# Reading the interface between a minibinder and a DsbA-family protein

The starting design is an 87-residue minibinder that lays its fourth strand alongside a strand of the target, a predicted dithiol-disulfide isomerase of the DsbA family. Its first helix rests against a target helix, and the loop leading into the paired strand reaches across a neighbouring surface.

Target sequence: MVKIDYISDVLCVWAWAAEARNEELMSNFDGQVELIPKFINLFGSTEARIGQGWKEKGGFDGFAKHTIEVVDKFPELALNPRVWSEVRPTSSMTAHLYLKAAQLSGADNRQILQLASSLRHAFFVEAKDISCSKEISAVFVAQGIDISALFPFLEDGSAYASLWEDQLLREAQQIKGSPSYLLDGGRQTLFGNVGYRVIEANINELLNPGSKEGASWC

Starting binder sequence: SEDEEEFKEEVEEELERLKKLYGDELKGRPSKGDKLGPNEVEVDGFVARRKSPDDDFIDIAPVGTFDEFEDDFEEGPDDFIFQLPRR

The predicted pose of the binder on its target:
Amino acid sequence: MVKIDYISDVLCVWAWAAEARNEELMSNFDGQVELIPKFINLFGSTEARIGQGWKEKGGFDGFAKHTIEVVDKFPELALNPRVWSEVRPTSSMTAHLYLKAAQLSGADNRQILQLASSLRHAFFVEAKDISCSKEISAVFVAQGIDISALFPFLEDGSAYASLWEDQLLREAQQIKGSPSYLLDGGRQTLFGNVGYRVIEANINELLNPGSKEGASWC
Amino acid sequence: SEDEEEFKEEVEEELERLKKLYGDELKGRPSKGDKLGPNEVEVDGFVARRKSPDDDFIDIAPVGTFDEFEDDFEEGPDDFIFQLPRR
């Protein structure tokens, strides 16, 4: 079993684009690969990252244009034009806390990946403000999650501690951003718009480390 | 310097490993002729970066990929970056 930490922020458009590739990997390597979702708070403050950080490039309106340009590279994606131009979630952290609470309550990695995907769909396609707990709850309920089962973990600090541990992993492994594939406990990390075949080659090498032995050992 | 030569050799070794692993999927880009600092090296259409000689990691990407990647831009480039732990 090859384990890959899949490190993302739910508001990241490249992570949304990566979902089709992740589904293909999990399908083709069923039973051999596990994507373990981890969440980093790149959009912990969208005012800081976009409003201020993109000020020279037009702030939120410039970022909205950037998002359109990214999505145009992926014909399977259908972006709502209100994203970042009108609907401006303040933080990804609440969504991440709910995802960590779901993990703690017993949701498996495939369920967490699906919840994150449903949150991205709610934002990128339906223009819902997924910084709002009401909108996050609606997404989770539609996916069959018992919201009342999450509250103990949100209230006792464990979801916060769990999310903080994802930030510690980011720091320890110097993860640059979203999305990132951390292979085999840090053997190597792939960051950015990573093609399916690049990830596949890494998985195959990890599954079969001696399969291509040469004639010479020196 | 000796450190810079050792860095280049390290990068050449990692690129050979990556080329064996990825074959034709690993494509460099044409050199831009830019001047590189002591913590950067260009090999076979790729640029490698480290923060300092003591960095625990090296980053390797096709030429031009880091130009898309500003200090405040953590939402991934249009291409990809290998981050490799150093020995």

The strands pair through backbone hydrogen bonds from binder Ile81 and Gln83 to target Phe191 and Thr189. None of these binders has been made or assayed, so all structures and outcomes are computed. Each mutant is compared with its parent, the best design up to that point, and every mutation is in the binder.

## Mutant 1

Q: Loop residue Glu75 lies against target Cys12 and Trp14 and hydrogen-bonds to target His66 and the Val13 backbone. What does aspartate in place of Glu75 do?

A: It comes out ahead in the prediction and becomes the parent. Asp75 keeps the His66 bond and Trp14 contact, bonds to Trp14 through its backbone and meets target Phe63. The shorter side chain seems to fit this surface more comfortably.

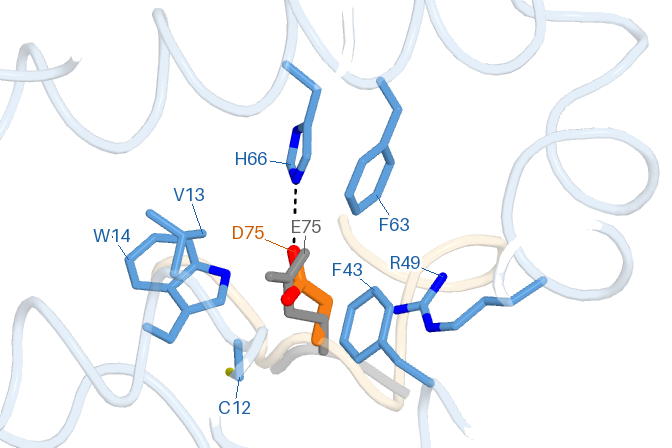
Aspartate (orange) in place of Glu75 (gray), with target residues in blue, including Trp14, Phe63 and His66. These views use one predicted model apiece and draw its polar contacts as dashes; the text counts only contacts that most of the models share.

## Mutant 2

Q: Lys51, in a loop, only grazes target Gln174. How does aspartate in place of Lys51 fare?

A: Predicted affinity is lower. Asp51 grazes the same residue, while binder Asp75 loses its hydrogen bonds to target Trp14 and His66. The local contacts do not explain the cost of reversing this charge.

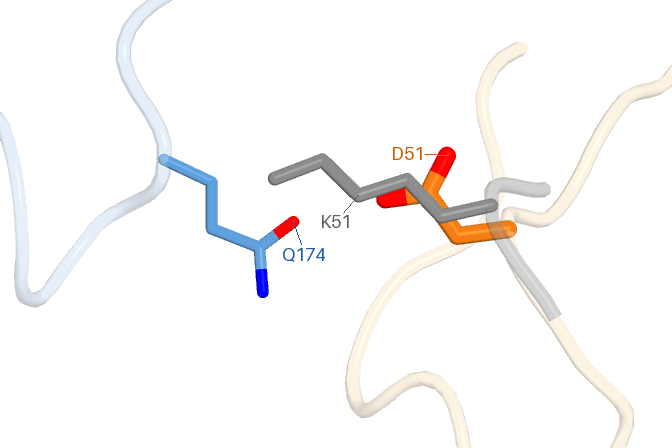
Aspartate in place of Lys51, beside target Gln174.

## Mutant 3

Q: Phe82, on the paired strand, rests on target Leu190. What follows from tyrosine in place of Phe82?

A: This is a better predicted binder, and Tyr82 is carried forward. The ring still covers Leu190, and binder Glu14 gains a salt bridge to target Arg187. The added hydroxyl may suit a partly polar setting, though it shows no hydrogen bond to the target.

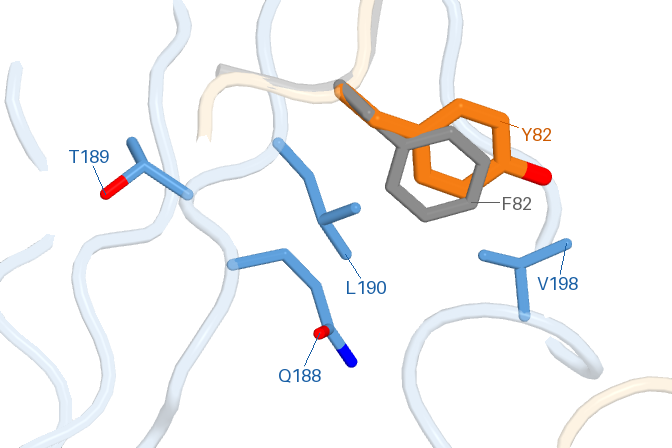
Tyrosine in place of Phe82, with target Gln188, Thr189, Leu190 and Val198.

## Mutant 4

Q: Leu18, in the first helix, makes only glancing contact with target Gln188. What happens with histidine in place of Leu18?

A: The predicted loss is large. His18 has no lasting target contact, and neighbouring binder Arg17 loses its hydrogen bond to Gln188. Leucine may help seat the helix through hydrophobic packing within the binder, which a polar ring would disturb.

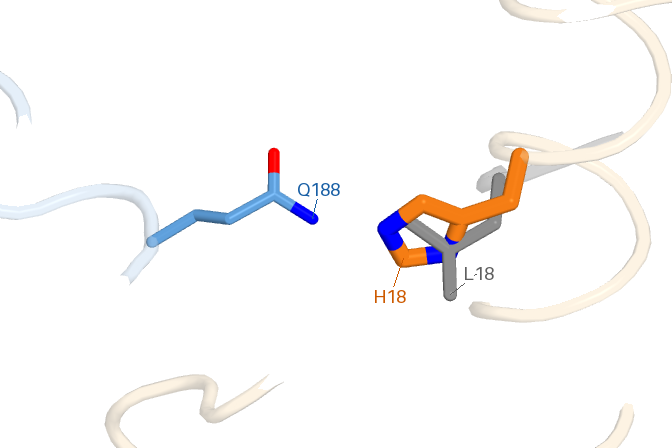
Histidine in place of Leu18, near target Gln188.

## Mutant 5

Q: Helix residue Arg17 touches target Arg187, bonds to Gln188 and pairs with Glu205. Strand residue Gln83 hydrogen-bonds to the target backbone at Gln173 and Gln174. What about lysine in place of Arg17 with arginine in place of Gln83?

A: The pair comes out behind in the prediction. Lys17 gives up those contacts. Arg83 keeps its hydrogen bonds but brings a positive charge near target Lys176. Either change could be responsible.

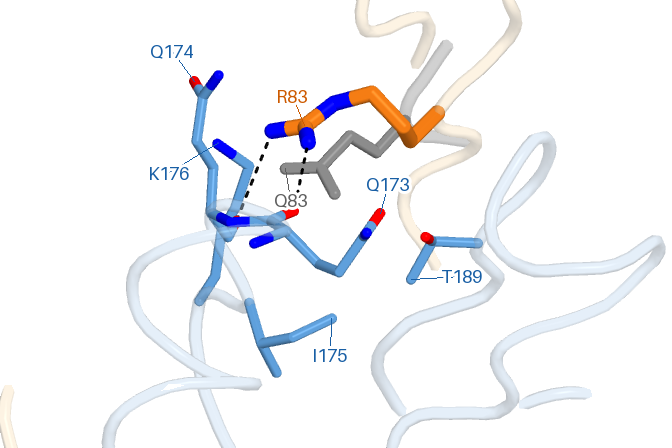
Arginine in place of Gln83, with target Gln173, Gln174, Lys176 and Thr189.

## Mutant 6

Q: Loop residue Pro77 leans on target Phe191. What is the effect of asparagine in place of Pro77?

A: It is predicted to be deleterious. Asn77 leaves Phe191 and merely brushes target Asn193. Proline probably supplies both a nonpolar surface and a restrained backbone that holds the loop in shape.

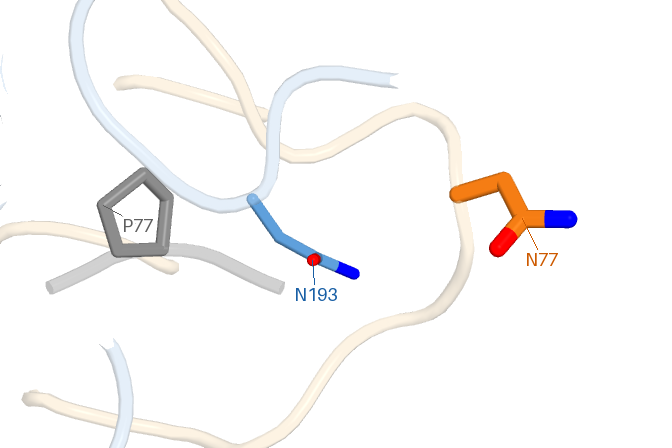
Asparagine in place of Pro77 near target Asn193, with the parent overlaid on the new pose.

## Mutant 7

Q: Asp75 contacts target Trp14, Phe63 and His66, while Gln83 bonds to the target backbone. How does glutamate in place of Asp75 combine with arginine in place of Gln83?

A: The result is a poorer predicted binder. Glu75 touches the same three residues without the hydrogen bonds, whereas Arg83 retains its backbone partners. Mutant 1 suggests that glutamate accounts for some of the loss, and arginine's share is unknown.

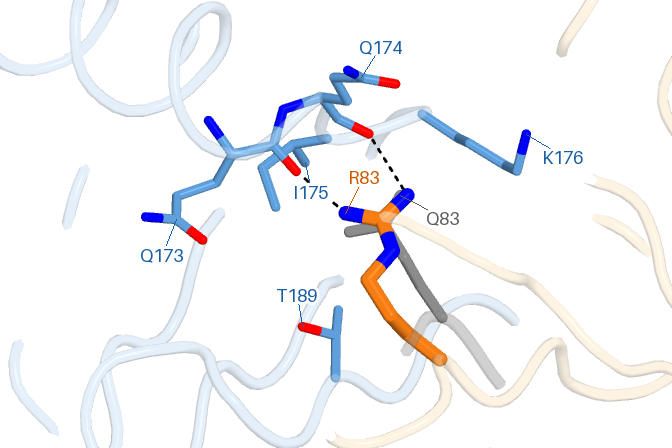
Arginine in place of Gln83, shown against target Gln173, Gln174 and Lys176.

## Mutant 8

Q: Glu14, in the first helix, forms a salt bridge with target Arg187. What does phenylalanine in place of Glu14 bring?

A: Predicted affinity is much lower. Phe14 scarcely reaches target Trp217, and binder Arg17 loses contacts with target Arg187 and Gln188. Besides forming its bridge, the glutamate plausibly offsets repulsion between the two arginines, which an uncharged ring cannot do as well.

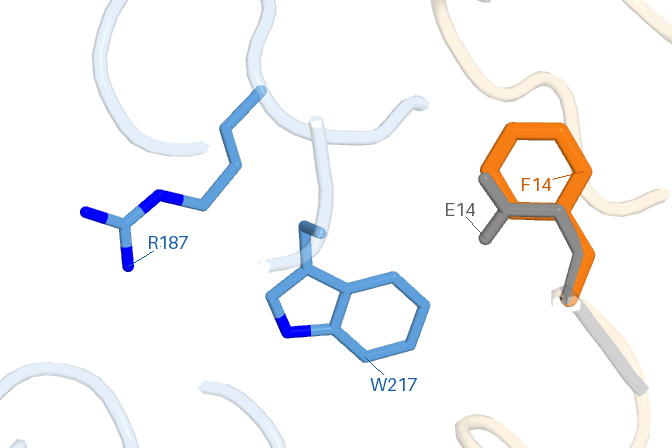
Phenylalanine in place of Glu14, with target Arg187 and Trp217.

## Mutant 9

Q: Gln83 pairs with target Thr189 through its backbone and with the Gln173 and Gln174 backbone through its side chain. What about asparagine in place of Gln83?

A: It falls far behind in the prediction. Asn83 preserves the strand pairing but loses the side-chain bonds. The amide is the same, so the likely cause is reach, since asparagine is one methylene shorter.

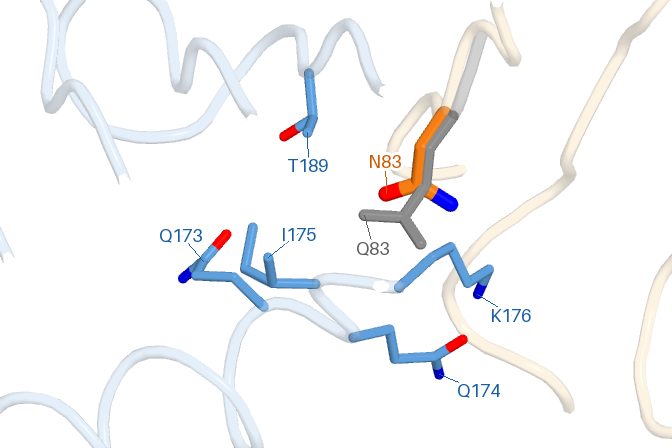
Asparagine in place of Gln83, with target Gln173, Gln174 and Thr189.

## Mutant 10

Q: Leu18 sits just within reach of target Gln188. How does glutamate in place of Leu18 compare?

A: There is a predicted loss. Glu18 gains a hydrogen bond to Gln188, but binder Glu14 loses its bridge to target Arg187. As with histidine, a polar group here may unsettle the helix, outweighing the new bond.

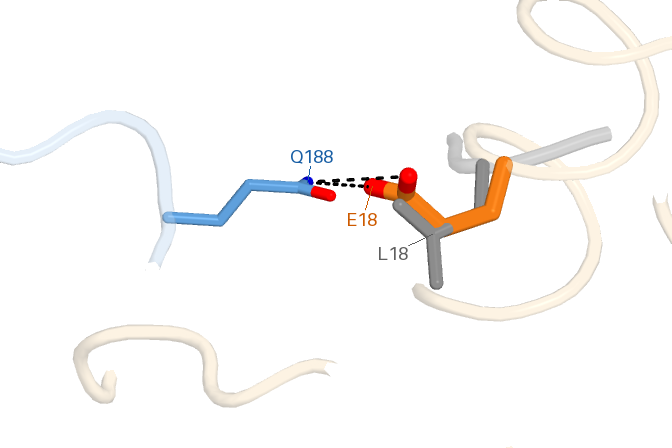
Glutamate in place of Leu18, beside target Gln188.

## Mutant 11

Q: In the loop, the Glu74 backbone bonds to target Arg49, and Asp75 bonds to target Trp14 and His66. What comes of tyrosine in place of Glu74 with glutamine in place of Asp75?

A: This is a much poorer predicted binder. Tyr74 settles against Trp14, and Gln75 finds no stable partner. That fits a preference for short side chains at position 75, although the two effects cannot be separated.

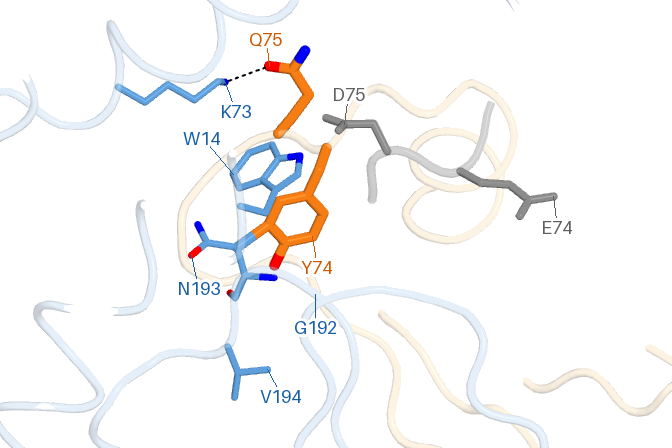
Tyrosine in place of Glu74 and glutamine in place of Asp75 near target Trp14, Lys73 and Asn193, with the parent overlaid on the new pose.

## Mutant 12

Q: Glu74 meets target Arg49 through its backbone. What does tryptophan in place of Glu74 do?

A: The mutant comes out behind in the prediction. Trp74 lies against target Leu42 and Arg49. The added packing apparently does not make up for removing a flexible, negative side chain near that arginine.

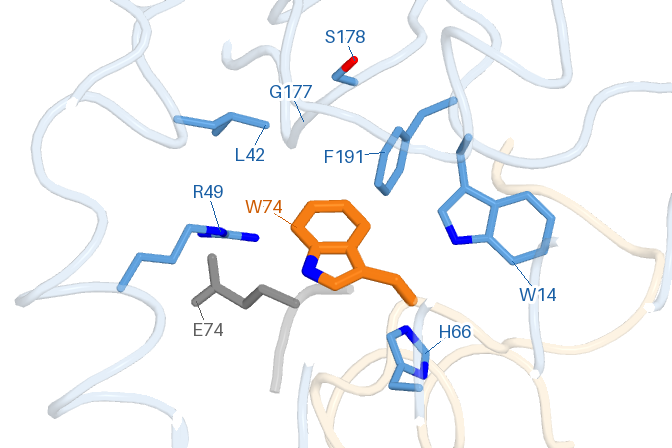
Tryptophan in place of Glu74 near target Trp14, Leu42 and Arg49, with the parent overlaid on the new pose.

## Mutant 13

Q: Loop residue Gly76 lightly contacts target Trp14 and Phe191. How does tyrosine in place of Gly76 fare?

A: Predicted affinity drops. Tyr76 presses against both residues and target Gly192 and Asn193, but binder Asp71 and Asp72 lose backbone bonds to target Lys57 and Trp54. Making room for the ring probably distorts the adjoining chain.

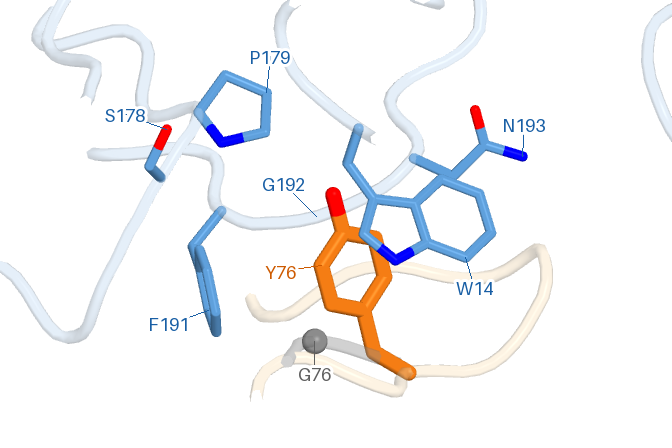
Tyrosine in place of Gly76, with target Trp14, Phe191, Gly192 and Asn193.

## Mutant 14

Q: Leu21, in the first helix, touches target Ala201 and Glu205, and Phe69, in the second, touches target Phe191. What about lysine in place of Leu21 with asparagine in place of Phe69?

A: Together they are predicted to be strongly deleterious. Lys21 forms a salt bridge with Glu205 and bonds to target Gln188 and Asn202, while Asn69 loses touch with the target. The new polar contacts seem a poor trade for hydrophobic packing, but neither mutation can be singled out.

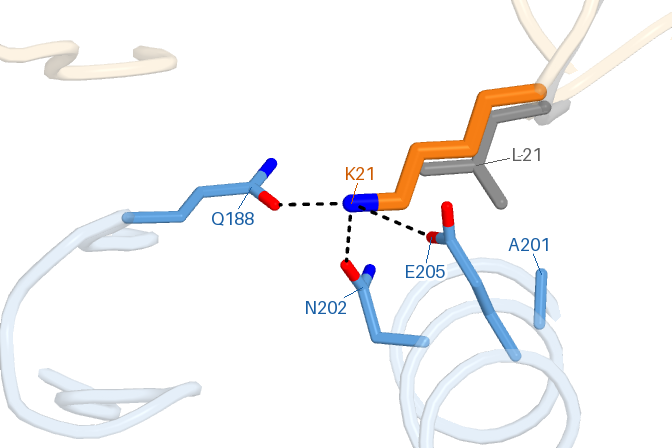
Lysine in place of Leu21, with target Gln188, Ala201, Asn202 and Glu205.

## Mutant 15

Q: Strand residue Phe80 covers target Gly192, Asn193, Val194 and Val198, and Leu21 rests on the target helix. What follows from proline in place of Phe80 with lysine in place of Leu21?

A: A large predicted loss follows. Lys21 again pairs with target Glu205, Pro80 makes no consistent contact, and the binder shifts position. Proline removes the aromatic ring and generally suits strands poorly, though lysine may contribute too.

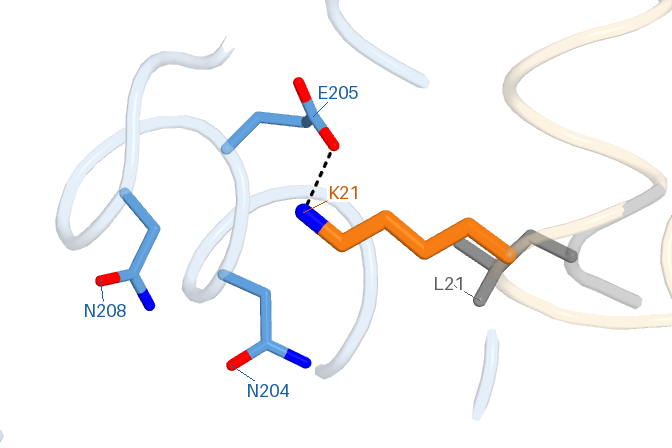
Lysine in place of Leu21 near target Asn204, Glu205 and Asn208, with the parent overlaid on the new pose.

## Mutant 16

Q: Asp75 bonds to target Trp14 and His66, and strand residue Leu84 lies against target Arg187 and Gln188. What happens with valine in place of Asp75 and phenylalanine in place of Leu84?

A: Predicted affinity is higher, and both mutations pass into the new parent. Val75 only skims target Trp14 and Phe191 through Asn193, and Phe84 just reaches Arg187. However, binder Glu74 now touches and hydrogen-bonds to Trp14, and binder Phe69 meets target Lys176. The benefit may come from a rearranged loop, and it cannot be assigned to either mutation.

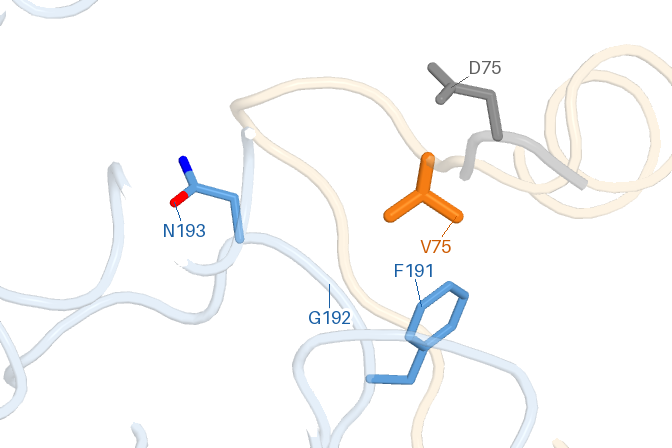
Valine in place of Asp75 near target Phe191, Gly192 and Asn193, with the parent overlaid on the new pose.

## Mutant 17

Q: Loop residue Asp55 hydrogen-bonds to target Gln174, and Gln83 now bonds to target Lys176 and the Gln173 backbone. What about leucine in place of Asp55 with asparagine in place of Gln83?

A: The prediction puts this pair far behind. Leu55 holds no target contact, and Asn83 keeps only its backbone pairing with target Thr189. Mutant 9 points to the shortened amide, and losing the Asp55 bond may add to the cost.

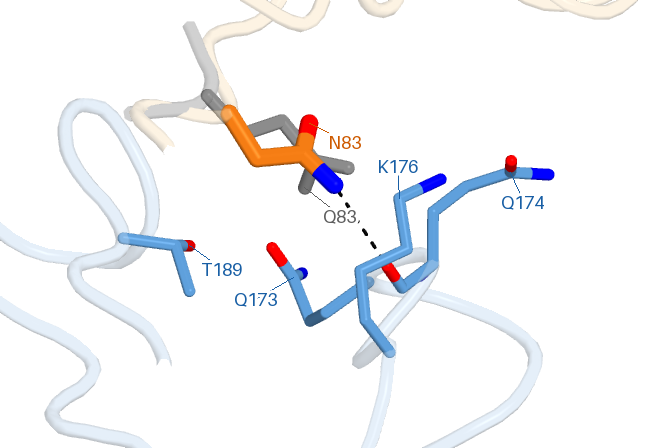
Asparagine in place of Gln83, with target Gln173, Gln174, Lys176 and Thr189.

## The best design and what the target wants

Mutant 16 ranks highest, a far better predicted binder than the start, with a confidently modelled interface. It carries valine in place of Glu75, tyrosine in place of Phe82 and phenylalanine in place of Leu84.

Final binder sequence: SEDEEEFKEEVEEELERLKKLYGDELKGRPSKGDKLGPNEVEVDGFVARRKSPDDDFIDIAPVGTFDEFEDDFEVGPDDFIYQFPRR

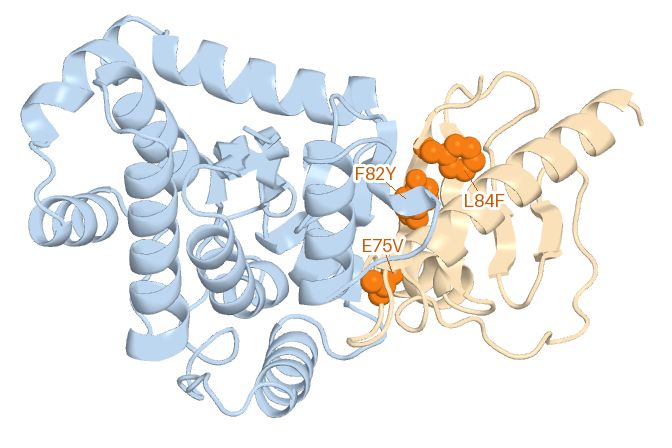
The final complex, with the target pale blue, the binder pale orange and side chains that differ from the start as orange spheres.

The predictions favor a binder strand paired with target Thr189 and Phe191, carrying tyrosine at 82 over target Leu190 and glutamine at 83, long enough to reach the target backbone at Gln173. Hydrophobic contacts surround this strand: binder Phe80 on target Val194 and Val198, binder Phe69 on target Phe191, and binder Leu21 on target Ala201. Support for these three, as for Phe84, comes only from paired mutations.

In the binder's first helix, the predictions favor an acid at 14 facing target Arg187, leucine at 18 and probably arginine at 17. In its loop, they favor glutamate at 74, a short side chain at 75, glycine at 76 and proline at 77. They weigh against bulky aromatics at 74 or 76, polar residues at 18, aspartate at 51 and a shorter amide at 83. A new contact appears to be worth little here if making it disturbs the helix or loop that holds the others in place.